Client: The target is a winged helix DNA-binding domain-containing protein from Lachnospiraceae: MEIHSIPEAFQTKLRLAILSSLLTGKKSFRELKEITSSTDGNLGAQIKKLDELGYVEIEKAFVNNKPQTTCDITAFGREQFKEYVEMLEKLLKPKN

The starting nanobody, numbered sequentially, is: EVQLVESGGGLVQAGGSLRLSCVASGIIVSGRTMAWYRQPPGNERDWVATINRRGTLYADSVKGRFTVSRDNAKNTLYLQMNSLEPEDTATYYCWDDRLKIWGQGTLVTVSS

The two are predicted to dock like this:
């Protein structure tokens, strides 16, 4: 992964915040909204885009007879995030 | 109870091919986001490929050589591995993204 060819999924603050928050486990839409301080519409659009790109998966379920949407990072999303971090580390620690 | 059972590993010469299978029970593989990982001897597990409802995604090291597919009638995920290299030697694991479960793994050894 190179700095001039960063995947679309990492190109905005909100998408980075969503992906980084999911590294520690799946989260509900409400939890993600609190973490990212975003609006429902913007957060929903970004999660939908990340799902379309294969970075996250959306699960709809019932908790205490209420519908709840949860979001989780996929194996592909986690690997791409790892490559992004490794690219940044190379920039901080130039070779000899 | 959900189980993933990999098979089809073995010894193969460089340049050869193998097809790995992952038979699922307790879930239906159709439309699920599932992945293949591999663990080279003495190393961490590395992501190889993902299949979801939209298509397939591959690690750069295997693009053009490996293909993920599934047979919904047999509830089975496949990894077709072509043009195998010694660096492909690893234990290969099937993974379900939703349930966060692994299979037992199947060993692939590629000799030069």
């Amino acid at each position: 992964m190179e700095i001039h060819s960063i995947p679309e999924a990492f190109q905005t603050k909100l998408r980075l915040a969503i992906l980084s928050s999911l590294l520690t486990g799946k989260k509900s839409f409400r939890e993600l909204k609190e973490i990212t301080s975003s609006t429902d519409g913007n957060l929903g659009a970004q999660i939908k885009k990340l799902d379309e790109l294969g970075y996250v998966e959306i699960e709809k379920a019932f908790v205490n007879n209420k519908p709840q949407t949860t979001c989780d990072i996929t194996a592909f999303g986690r690997e791409q995030f790892k490559e992004y971090v490794e690219m940044l580390e190379k920039l901080l620690k130039p070779k000899n | 109870e959900v189980q993933l059972v990999e098979s089809g590993g073995g010894l193969v010469q460089a340049g050869g091919s193998l097809r790995l299978s992952c038979v699922a029970s307790g879930i239906i593989v159709s439309g699920r986001t599932m992945a293949w990982y591999r663990q080279p001897p003495g190393n961490e597990r590395d992501w190889v490929a993902t299949i979801n409802r939209r298509g397939t995604l591959y690690a750069d090291s295997v693009k053009g050589r490996f293909t993920v597919s599934r047979d919904n009638a047999k509830n089975t995920l496949y990894l077709q591995m072509n043009s195998l290299e010694p660096e492909d030697t690893a234990t290969y694991y099937c993974w379900d993204d939703r349930l966060k479960i692994w299979g037992q793994g199947t060993l692939v050894t590629v000799s030069s």

Consultant: All structures and binding changes here are computed, with nothing measured in the lab.

Client: What does D97P do? Asp97 in CDR3 touches the target's Thr74 and hydrogen-bonds to its Ala75 backbone, but sits near the like-charged Glu57.

Consultant: It is expected to hurt badly, leaving no reliable binding mode. Proline removes the repulsion, but probably sacrifices the hydrogen bond and constrains the loop.

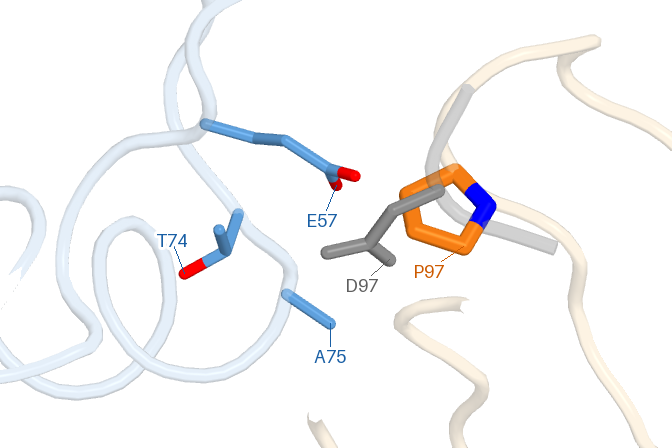
D97P overlaid on the earlier pose, with the old side chain gray, the new one orange, and target Glu57, Thr74 and Ala75 blue. The close-ups each come from a single predicted structure, whose polar contacts are dashed; the description keeps to bonds found in a majority of the models.

Client: And T33I? Thr33 in CDR1 hydrogen-bonds to the target's Glu57.

Consultant: Computed binding drops sharply, and the nanobody's placement becomes uncertain. Isoleucine is larger and has no hydroxyl to offer the carboxylate, and either could matter.

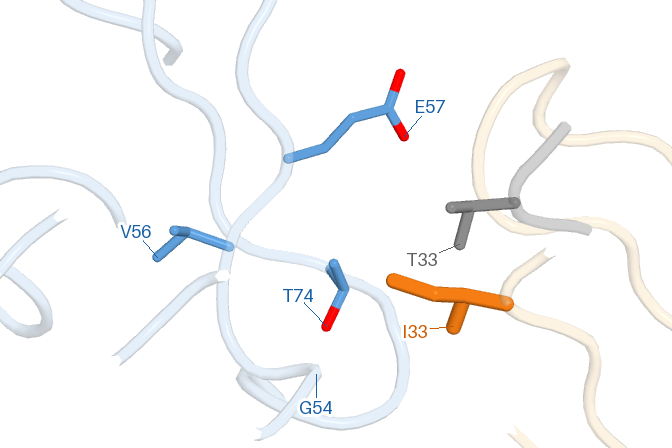
T33I with target Gly54, Val56, Glu57 and Thr74.

Client: Asn52 in CDR2 only grazes the target's Gly54. What about N52H?

Consultant: That is a predicted gain, and it becomes the best design so far. His52 rests against the target's Asp51 and Gly54 and hydrogen-bonds to its Val56 backbone, while the binder's Thr33 picks up target Thr74. The polar ring seems to fill space that asparagine leaves unused.

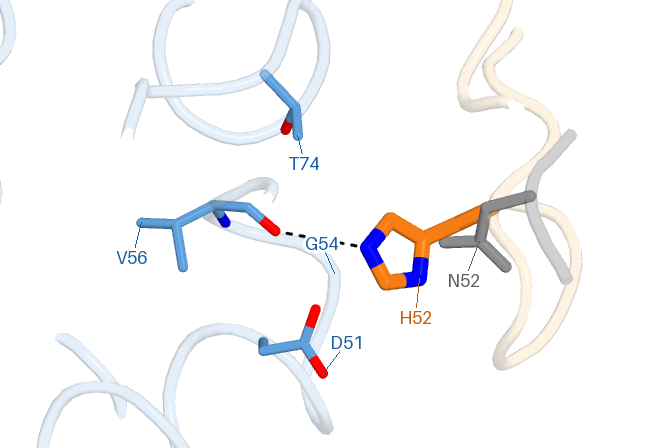
N52H with target Asp51, Gly54, Val56 and Thr74.

Client: With His52 in place, what about D97E? Asp97 still meets the target's Thr74 and Ala75.

Consultant: It is predicted to be very damaging, with no trustworthy complex. The charge is unchanged, so the extra carbon probably puts the carboxylate in the wrong place for the backbone hydrogen bond.

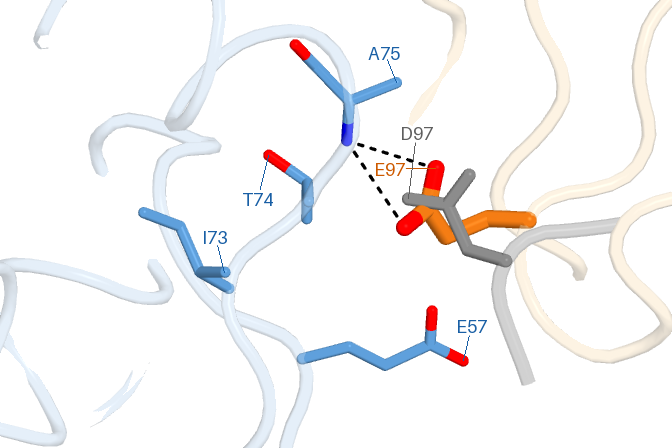
D97E with target Glu57, Ile73, Thr74 and Ala75.

Client: D97Y swaps that same aspartate for an uncharged aromatic residue. How does it fare?

Consultant: Computed binding falls steeply, and no clear pose emerges. Tyrosine is likely too bulky to reproduce aspartate's close approach to the target backbone.

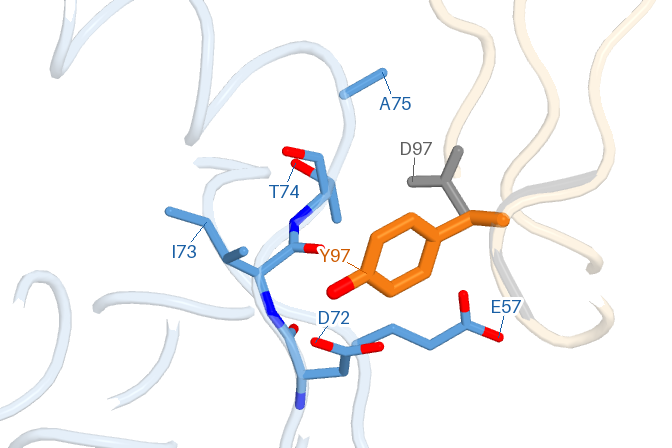
D97Y overlaid on the earlier pose, with target Glu57, Asp72, Ile73, Thr74 and Ala75.

Client: Arg53 in CDR2 forms a salt bridge with the target's Asp51. What happens with R53L?

Consultant: A large predicted loss follows, without a dependable docking position. Leucine cannot pair with that acidic helix residue, which suggests the salt bridge is an anchor.

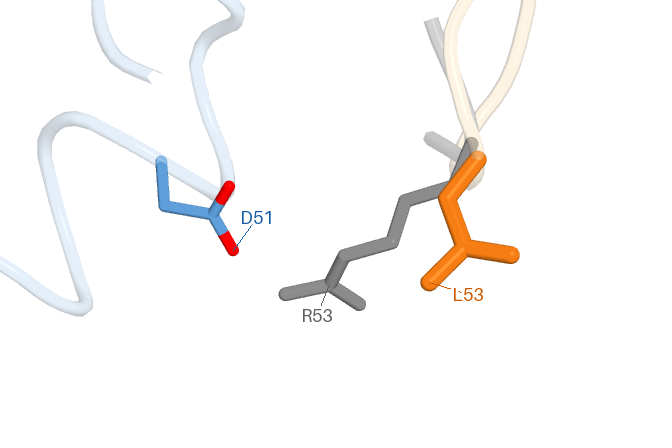
R53L with target Asp51.

Client: And K100L, where Lys100 in CDR3 makes a salt bridge with the target's Asp72?

Consultant: This is expected to hurt greatly, and the binding mode is unresolved. A hydrocarbon side chain presumably leaves Asp72 without its charge partner.

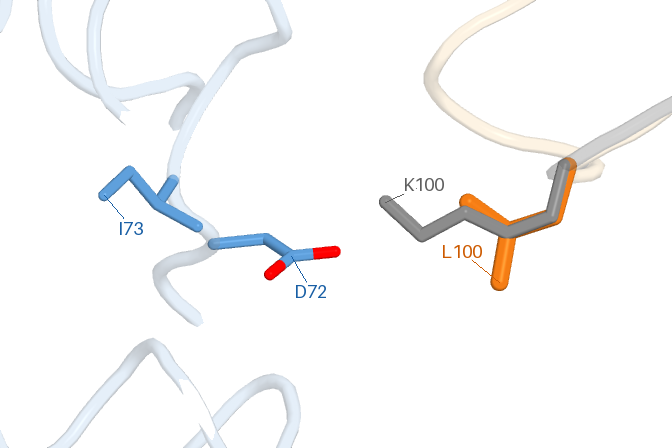
K100L overlaid on the earlier pose, with target Asp72 and Ile73.

Client: What about T33R? Thr33 now contacts both Glu57 and Thr74 of the target.

Consultant: Computed binding goes far down, with no settled pose. Arginine could in principle pair with Glu57, but it may be too long for this spot.

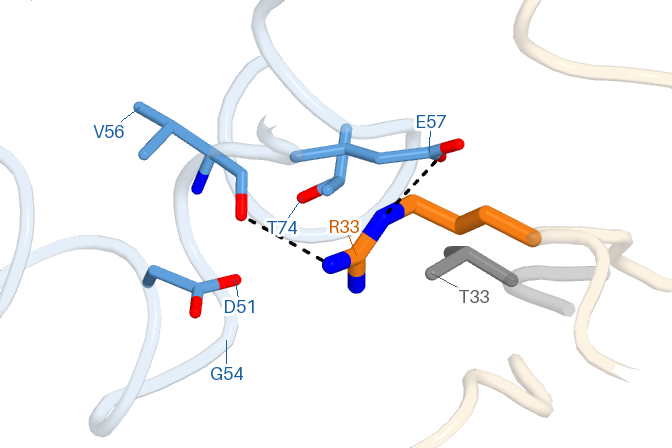
T33R with target Asp51, Gly54, Val56, Glu57 and Thr74.

Client: Ala35 in CDR1 just brushes the target's Ala75. What does A35Y do?

Consultant: It is predicted to be highly damaging, and the complex is poorly defined. A light contact need not mean spare room, and the ring probably crowds the start of the target's helix.

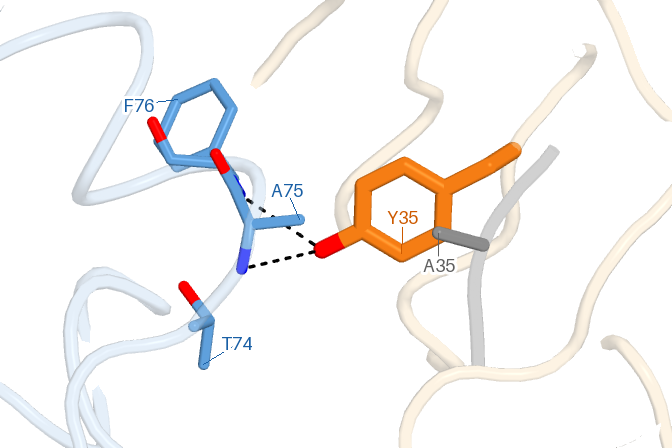
A35Y with target Thr74, Ala75 and Phe76.

Client: How does D97P behave alongside His52, with Asp97 making its usual Thr74 and Ala75 contacts?

Consultant: Again there is a large predicted loss and no credible pose. The CDR2 gain apparently cannot make up for losing this aspartate.

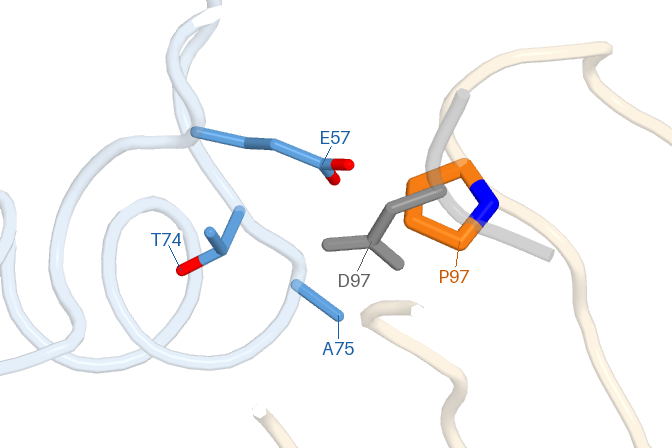
D97P overlaid on the earlier His52 design's pose, with target Glu57, Thr74 and Ala75.

Client: Trp95 in CDR3 has only marginal contact with the target's Ala75. What about W95L?

Consultant: Computed binding plunges, and the nanobody has no well-defined position. So little contact does not explain that, though tryptophan may support the binder's own loop.

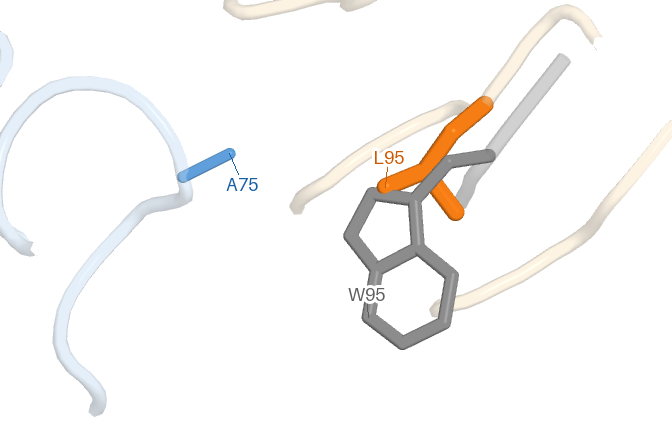
W95L with target Ala75.

Client: What does T33H do in place of the threonine that meets target Glu57 and Thr74?

Consultant: It is expected to hurt severely, yielding no reliable complex. Histidine can donate a hydrogen bond, but its ring probably fits poorly here.

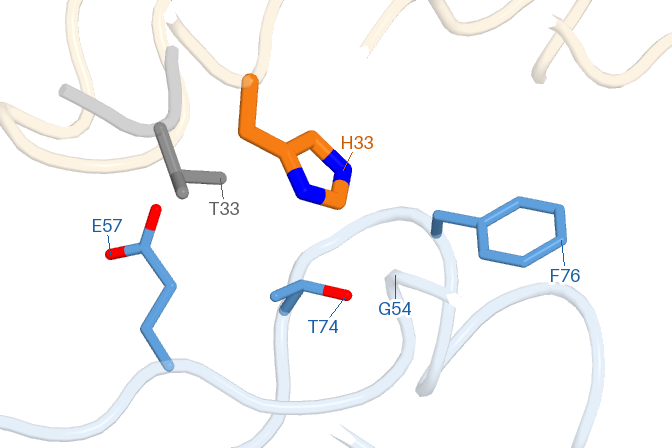
T33H with target Gly54, Glu57, Thr74 and Phe76.

Client: And T33N, a smaller polar replacement for that threonine?

Consultant: The predicted loss is large. Asn33 still touches the target's Glu57 and Thr74, but the hydrogen bond is gone. The binder's Trp47 also loses target Ala75, and His52 loses its bond to target Val56, suggesting that a small mismatch here shifts the wider interface.

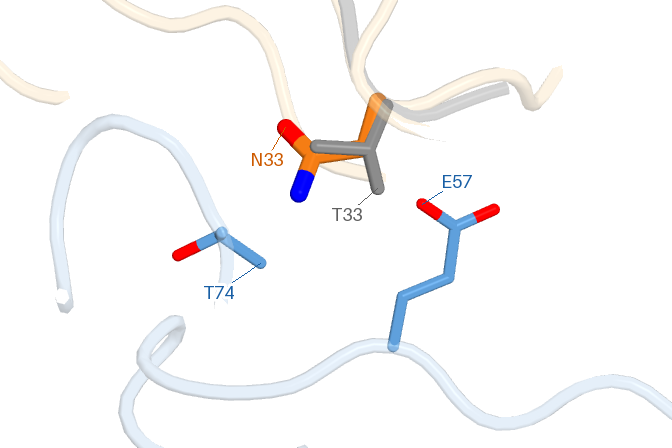
T33N with target Glu57 and Thr74.

Client: The binder's Arg54, in CDR2, lies against the target's Glu52. What about R54K?

Consultant: It is predicted to be tolerated, with essentially no change, and is not carried forward. Lysine keeps the Glu52 contact, and His52 gains a hydrogen bond to target Asp51. Either long, positive side chain seems to suit this acidic patch.

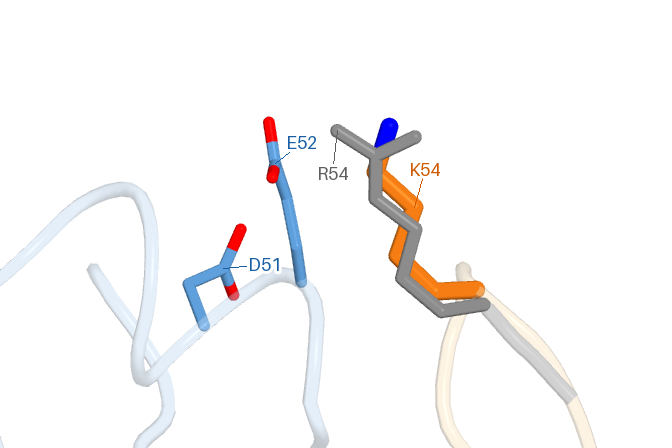
R54K with target Asp51 and Glu52.

Client: T33V keeps the shape of the threonine next to target Glu57 and Thr74. What happens?

Consultant: Computed binding goes down a long way, and the pose becomes unreliable. Valine essentially trades the hydroxyl for a methyl, so shape alone appears insufficient.

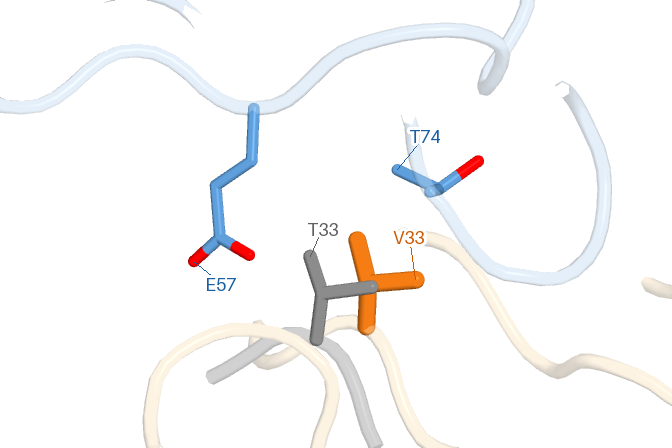
T33V with target Glu57 and Thr74.

Client: Leu57 in CDR2 sits against the target's Gly54 and Phe76. What does L57F do?

Consultant: It is expected to help, and joins His52 in the best design so far. Phe57 keeps both contacts and also reaches the target's Leu53, so the broader ring probably covers this hydrophobic patch better. The binder also gains a hydrogen bond from Thr50 to the target's Phe76 backbone, and a salt bridge from Arg98 to target Glu59.

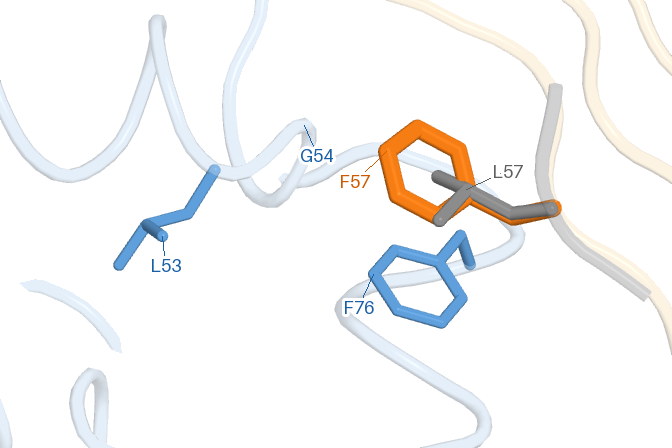
L57F with target Leu53, Gly54 and Phe76.

Client: Gly55 in CDR2 has no consistent contact with the target. What about G55K?

Consultant: That is predicted to be advantageous, and it is kept. Lys55 hydrogen-bonds to the target's Glu52 backbone, and His52 switches its backbone bond from target Val56 to Asp51. The binder's Arg54 loses a salt bridge to Asp51 and its Glu52 contact. The new bonds, with added positive charge near the acidic helix end, seem to outweigh those losses.

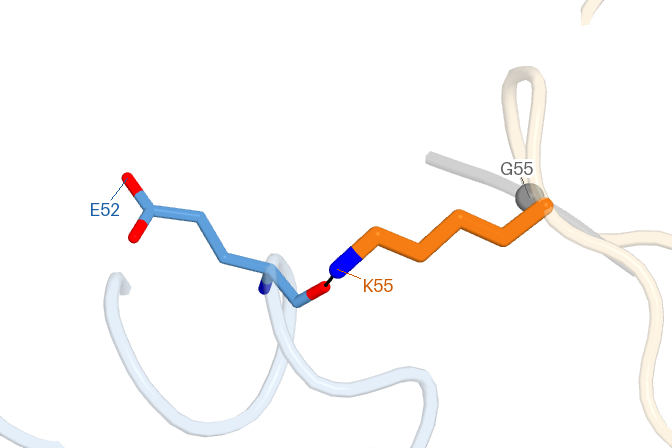
G55K with target Glu52.

Client: Which design comes out best overall?

Consultant: The one carrying N52H+G55K+L57F, which has a confidently modelled interface and far better predicted binding than the start: EVQLVESGGGLVQAGGSLRLSCVASGIIVSGRTMAWYRQPPGNERDWVATIHRRKTFYADSVKGRFTVSRDNAKNTLYLQMNSLEPEDTATYYCWDDRLKIWGQGTLVTVSS

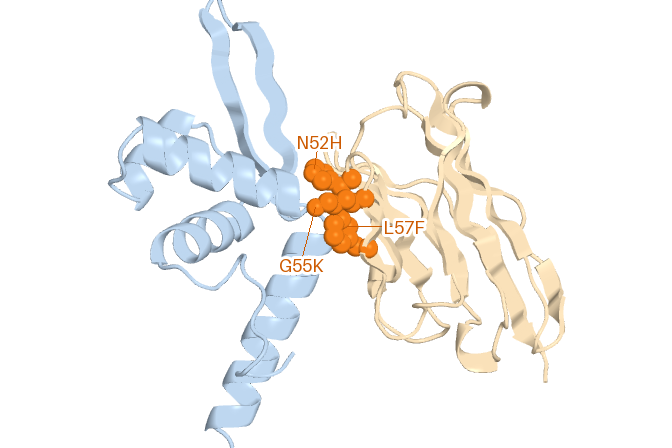
The final complex, with the target pale blue, the binder pale orange and the side chains that differ from the start as orange spheres.

Client: So what does this target want from a binder?

Consultant: The predictions favor positive side chains facing its acidic residues: Arg53 against Asp51, Arg98 against Glu57, and Lys100 against Asp72. They also favor a hydrophobic cover for the target's Ala75 and Phe76, supplied by framework Tyr37 and Trp47 and by Phe57, which extends it to Leu53. Around the target's Asp51 and Glu52, they favor donors that reach the backbone, as His52 and Lys55 do.

Near the target's Thr74 and Ala75, the preference is for small, precisely fitting residues. Asp97 beats every replacement tried, despite its initial closeness to Glu57. So does Thr33, although its Glu57 hydrogen bond is absent from the final model, leaving the reason partly open. The predictions argue against bulk at binder positions 33, 35 and 97, trading the Arg53 or Lys100 salt bridges for leucine, and shrinking Trp95 just because it makes little contact.